Researcher: The site on HPr, a phosphocarrier protein from a Clostridia bacterium, is mostly beta strand, with greasy side chains lying among acidic and polar ones. How does a nanobody cover the former while satisfying the latter?

The target is: MIIRQLKIVNEAGLHARPAAMFVNLASKFKSSILVEKGDDVYNAKSLISILSSKIVKGDIINLIIEGEDEELAEKALTSLIENML

The starting nanobody is: QVQLQESGGGLVQAGGSLRLSCAASRSRTVFLRVNWYRQPPGMQRELVATIRLSGSTDYADSVKGRFTISRDRARNTVYLQMNSLKPEDTGVYYCNARIVSFDSQPSEDYWGQGTQVTVSS

The predicted pose of the binder on its target:
Amino acid sequence: MIIRQLKIVNEAGLHARPAAMFVNLASKFKSSILVEKGDDVYNAKSLISILSSKIVKGDIINLIIEGEDEELAEKALTSLIENML
Amino acid sequence: QVQLQESGGGLVQAGGSLRLSCAASRSRTVFLRVNWYRQPPGMQRELVATIRLSGSTDYADSVKGRFTISRDRARNTVYLQMNSLKPEDTGVYYCNARIVSFDSQPSEDYWGQGTQVTVSS
């Protein structure tokens, strides 16, 4: 199990296209992937769940990842959040 | 069937130390938020310390500088280190936690049964 804390730096947060990109990437992994914000959790593989989180620029989130490909998932999602949104 | 179990309570002289532990019964769980509460004899239960998944902590003014809340993710355990104990710290200490399970169980709040701390003068 991996827990990775990240700060959201992109202007749109996890809304619209960034949310779709994040969910699409998360869905490629076999691991269970949750996003934690403010004591609530959201399913990283559900676009509706991620949109309901209302994650914006400046928010601190935790990725909670467990499964056989958890290390690959963590690296890919961290890279997406930090470099490509 | 997630259960919280407190441990580490006991009798200690003033100025001494105790370390309380709060553990979940299942290893596939994550503590999102953990609170320590205490109930002094004949008084209301009061919040003592909080730790969040982010690592942020908060303390009651009465314990700042003496108590430290921490997390050991390898053991899936949260600790309350209590130093420089005073008779006023006497009470039943409760662990309260918001926990998520990867078995698609929604996050829920749980309470432990409590552990007695008695500080003699």

Modeller: Every structure and binding outcome here is computed rather than measured. Numbering runs sequentially along each chain, without an antibody scheme.

Researcher: Is R98S, in the binder's CDR3, a help, a hindrance or neither?

Modeller: A large hindrance to predicted binding. Arg98 lies against the target's Asp39 and hydrogen bonds to its backbone. With serine, the model finds no reliable binding pose. Serine is probably too short to reach this acidic loop.

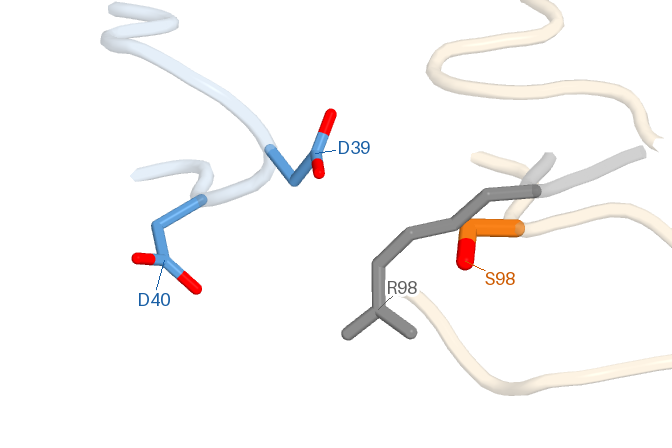
R98S near target Asp39 and Asp40, with the old side chain gray, the new one orange and target residues blue. Throughout, dashed lines are the polar contacts of just the one model drawn; the discussion ignores those that don't recur across predictions.

Researcher: Is F102Y, also in CDR3, an upgrade over the best design so far?

Modeller: No, it's a steep predicted downgrade. Phe102 covers the target's Met1, Ser32, Leu34, Ile64 and Glu66, while the tyrosine variant has no dependable pose. The added hydroxyl may lack room or a hydrogen-bond partner.

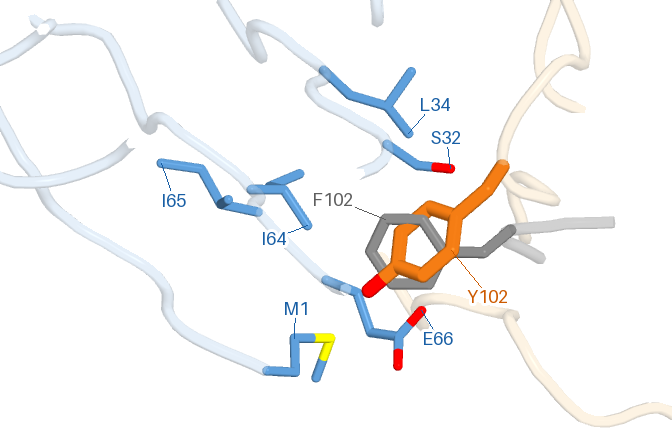
F102Y beside target Met1, Ser32, Leu34, Ile64 and Glu66.

Researcher: With R28L in CDR1, L53F in CDR2 and F102M, would the binder hold on more firmly?

Modeller: No, far less firmly, the model predicts, and its placement becomes uncertain. Leucine cannot make Arg28's salt bridge to target Glu66, and the other replacements reshape two hydrophobic contacts. The blame can't be assigned to any one.

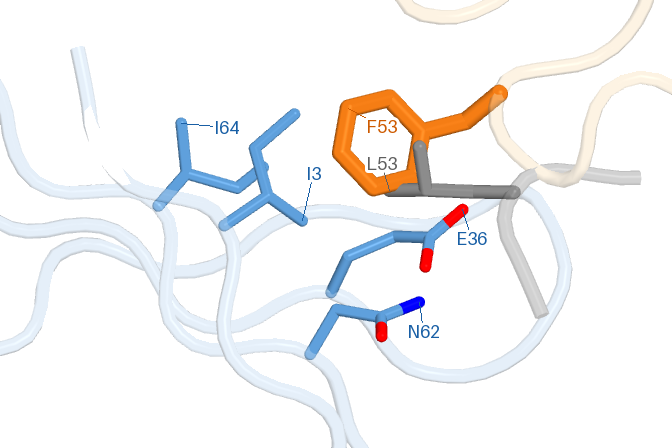
L53F among target Ile3, Glu36, Asn62 and Ile64.

Researcher: What verdict would you give L53M?

Modeller: Unfavourable; predicted binding goes down. Methionine touches the same target residues as Leu53: Ile3, Glu36, Asn62 and Ile64. The contacts don't explain the drop, though branched leucine may fit more snugly than a flexible chain.

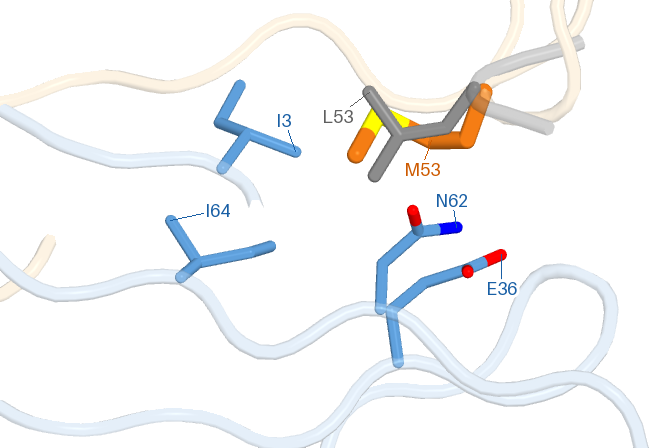
L53M against target Ile3, Glu36, Asn62 and Ile64.

Researcher: Does V30H, in CDR1, help or hinder?

Modeller: It hinders predicted binding badly. Val30 rests on the target's Met1 and Ile64, and histidine leaves no convincing pose. A larger, polar ring seems ill suited to those greasy neighbours.

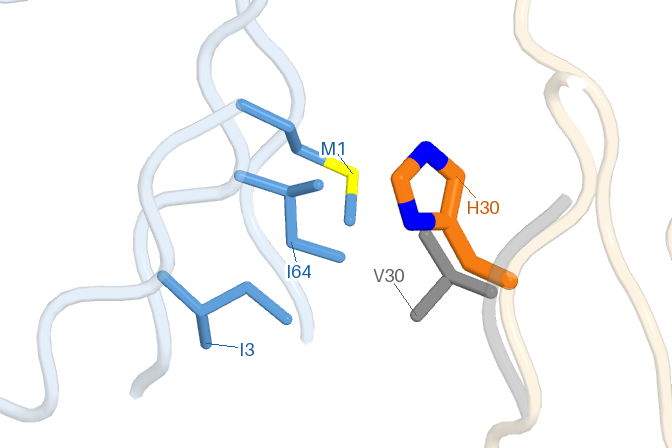
V30H, laid onto the earlier design's pose, near target Met1, Ile3 and Ile64.

Researcher: Is V30Q an upgrade?

Modeller: No, a major downgrade in the prediction, again without a trustworthy pose. Glutamine is more flexible than histidine, but it too brings extra length and polarity to valine's hydrophobic spot.

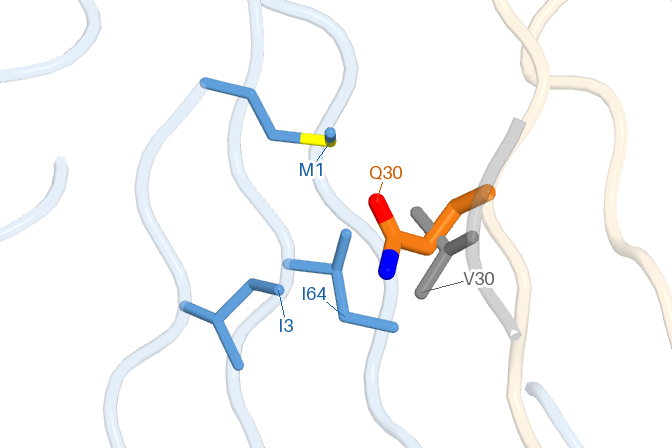
V30Q near target Met1, Ile3 and Ile64.

Researcher: Would L32F in CDR1, R52V and L53K in CDR2, and F102R together tighten the hold?

Modeller: No, the expected hold is much looser, with no settled pose. The binder's Leu32 sits on target Val41, while Arg52 only grazes target Asp39. Putting charges at the hydrophobic positions 53 and 102 could be costly, but this variant doesn't separate the effects.

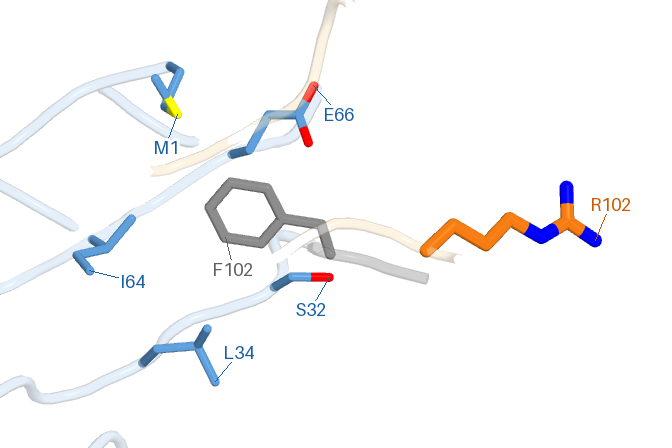
F102R, laid onto the earlier design's pose, near target Met1, Ser32, Leu34, Ile64 and Glu66.

Researcher: What's your verdict on R52G with P106E, S107Y and E108D in CDR3?

Modeller: Favourable; predicted binding goes up, and this becomes the best design so far. Ser107 had no lasting contact, whereas Tyr107 lies against the target's Asp40 and Val41 and hydrogen bonds to Asp40. Gly52, Glu106 and Asp108 make no persistent target contact. Elsewhere, binder Ser54 gains a hydrogen bond to target Gln5, and binder Gln105 meets target Leu34 and bonds to Asn43. The wider interface may explain the gain, but the replacements share the credit.

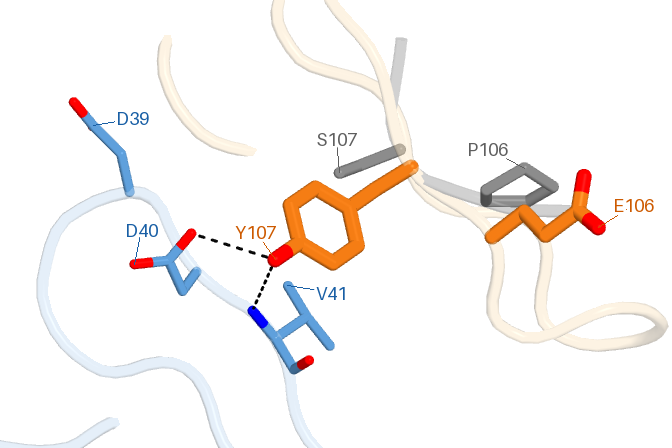
S107Y and P106E with target Asp39, Asp40 and Val41.

Researcher: On that new design, are R33P in CDR1, S54L, R98T and V100L a help or a hindrance?

Modeller: A severe hindrance, by prediction, leaving the pose unresolved. They remove Arg33's salt bridge and Arg98's backbone bond to target Asp39, along with Ser54's bond to target Gln5. They also enlarge Val100, which touches target Leu34. The earlier R98S result makes position 98 a suspect, though any could contribute.

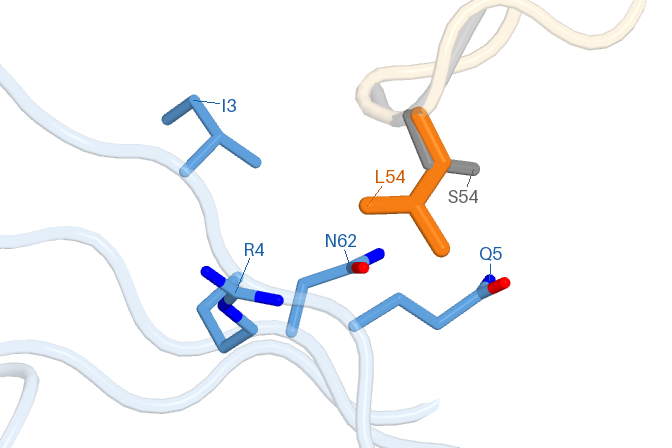
S54L, laid onto the earlier design's pose, near target Ile3, Arg4, Gln5 and Asn62.

Researcher: Is V100A, in CDR3, an upgrade?

Modeller: Yes, a predicted upgrade, and it is carried forward. Valine touched target Leu34; alanine touches Val41 instead. Binder Val30 picks up target Ile64, Arg28 trades its salt bridge with target Glu66 for a hydrogen bond to target Ser32, and Gln105 loses its bond to target Asn43. The smaller side chain may let the loops settle more comfortably on the strands.

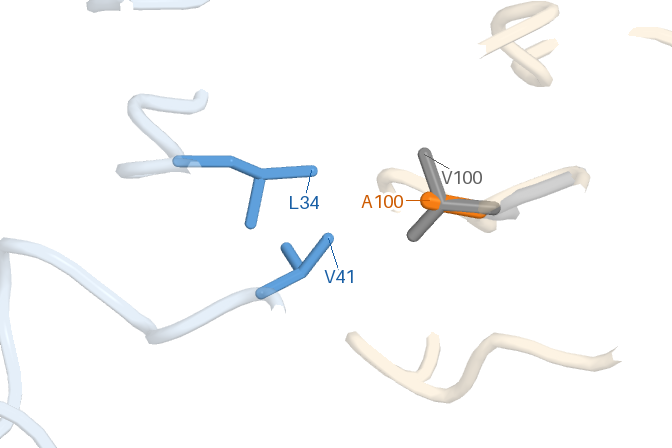
V100A beside target Leu34 and Val41.

Researcher: Would adding L32S, R33K and F102W give a firmer grip?

Modeller: No, a far weaker one is predicted, with no credible pose. Serine offers target Val41 less hydrophobic surface, lysine changes the geometry of the charge facing target Asp39, and tryptophan may crowd Phe102's site. Their individual costs are unknown.

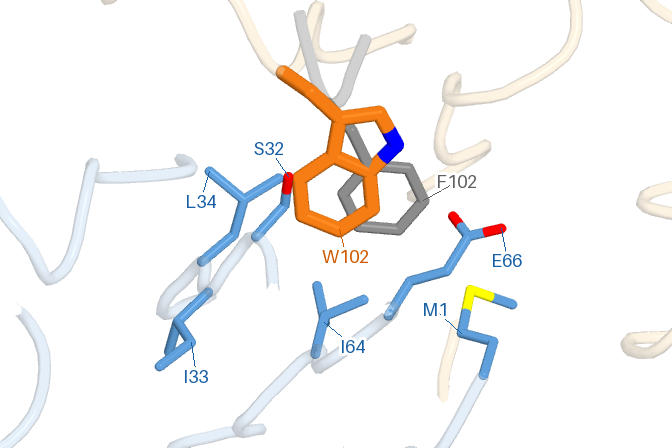
F102W among target Met1, Ser32, Leu34, Ile64 and Glu66.

Researcher: How do you judge V30L?

Modeller: Very unfavourable; computed binding falls sharply. Leucine still touches the target's Met1 and Ile64. Binder Arg28 swaps back from target Ser32 to Glu66, Arg33 presses on target Asp39, Ser54 bonds to target Asn62, and Tyr107 stops leaning on target Asp40. Those shifts don't account for so large a fall. Since histidine, glutamine and leucine are all bigger than valine, I infer that space is limited.

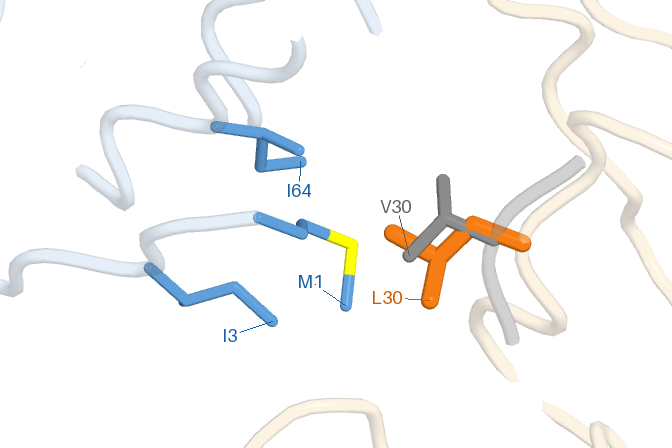
V30L beside target Met1, Ile3 and Ile64.

Researcher: Is L53K, on its own, a help or a hindrance?

Modeller: A large predicted hindrance, and the binder can't be placed with confidence. Target Glu36 might seem to invite lysine, but Leu53 also covers target Ile3 and Ile64. Losing that branched, hydrophobic fit probably outweighs any charge attraction.

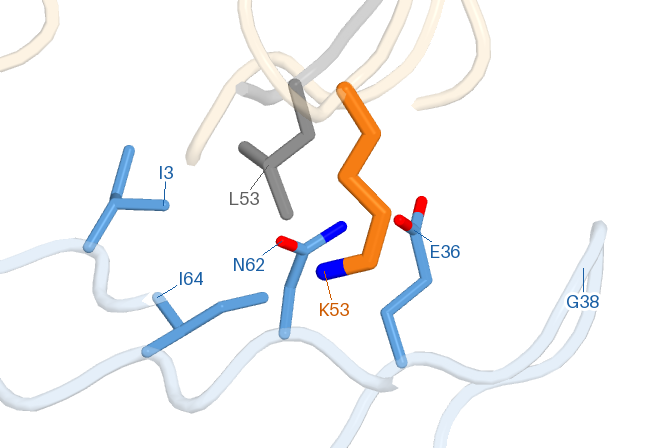
L53K, laid onto the earlier design's pose, near target Ile3, Glu36, Asn62 and Ile64.

Researcher: Is R33H an upgrade over the best design so far?

Modeller: No, it's a modelled downgrade. Arg33 forms a salt bridge with target Asp39, whereas histidine keeps no regular contact. Being shorter and mostly uncharged, it likely cannot stand in for arginine.

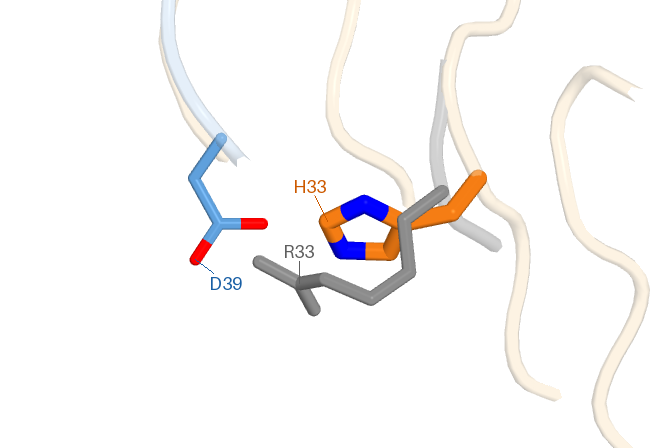
R33H near target Asp39.

Researcher: Would the binder hold more firmly with L53P, F102Y and Y107H?

Modeller: No, much less firmly in the model, which reaches no reliable pose. Proline removes Leu53's side-chain reach and constrains CDR2, while histidine alters the contact with target Asp40 and Val41. F102Y already fared poorly alone, so this says little about the other replacements.

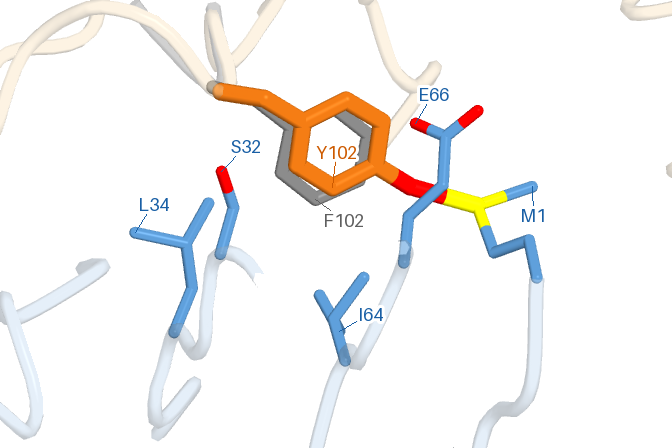
F102Y with target Met1, Ser32, Leu34, Ile64 and Glu66.

Researcher: What verdict would you give F102L, Q105H and Y107A, all in CDR3?

Modeller: Favourable; predicted binding rises, making this the best design so far. Leu102 keeps the target's Ser32, Leu34 and Glu66 but gives up Met1 and Ile64. His105 touches target Leu34 and Asn43, as glutamine did. Ala107 loses tyrosine's bond to target Asp40 and only brushes Asp39 and Val41. Meanwhile binder Arg98 gains a salt bridge with Asp40, and binder Leu32 and Arg33 settle against Asp39. Less bulk may let the arginines engage the acidic loop better, though no replacement is isolated.

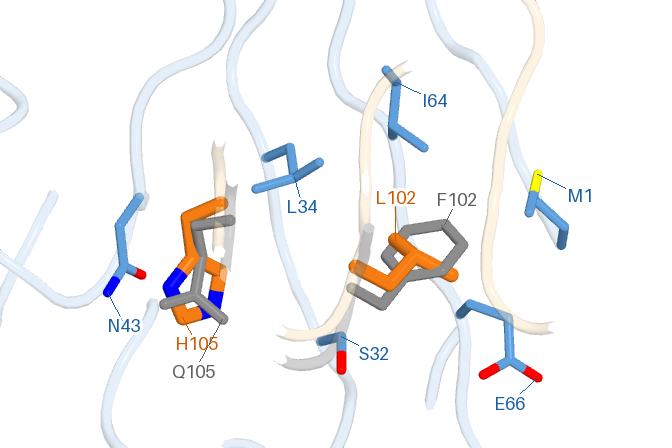
F102L and Q105H with target Met1, Ser32, Leu34, Asn43, Ile64 and Glu66.

Researcher: Which design comes out best overall?

Modeller: That one, carrying R52G, V100A, F102L, Q105H, P106E, S107A and E108D. It has a confidently modelled interface and far better predicted binding than the start.

Its sequence is: QVQLQESGGGLVQAGGSLRLSCAASRSRTVFLRVNWYRQPPGMQRELVATIGLSGSTDYADSVKGRFTISRDRARNTVYLQMNSLKPEDTGVYYCNARIASLDSHEADDYWGQGTQVTVSS

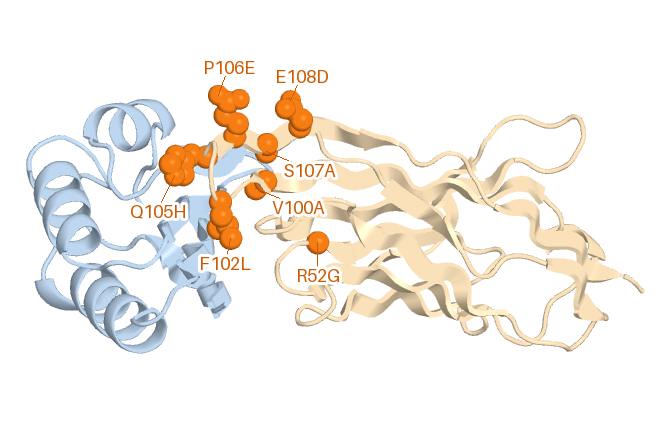
The whole final complex, with the target pale blue, the binder pale orange and side chains that differ from the start as orange spheres.

Researcher: So what does this target want from a binder?

Modeller: The predictions favour arginines at binder positions 33 and 98, facing the target's Asp39 and Asp40. On the hydrophobic surface they favour closely fitted side chains: Val30 on target Met1 and Ile64, Leu53 on Ile3 and Ile64, Ala100 on Val41, and leucine or phenylalanine at 102 on Leu34.

The best design also sets binder Leu32 on target Val41, Arg28 against Ser32 and Glu66, Ser54 against Gln5 and Asn62, and His105 on Leu34 and Asn43, though none was varied alone. It does without an aromatic ring at 107.

The predictions argue against shortening the arginines at 33 and 98, enlarging Val30, putting methionine or lysine at 53, and placing tyrosine at 102.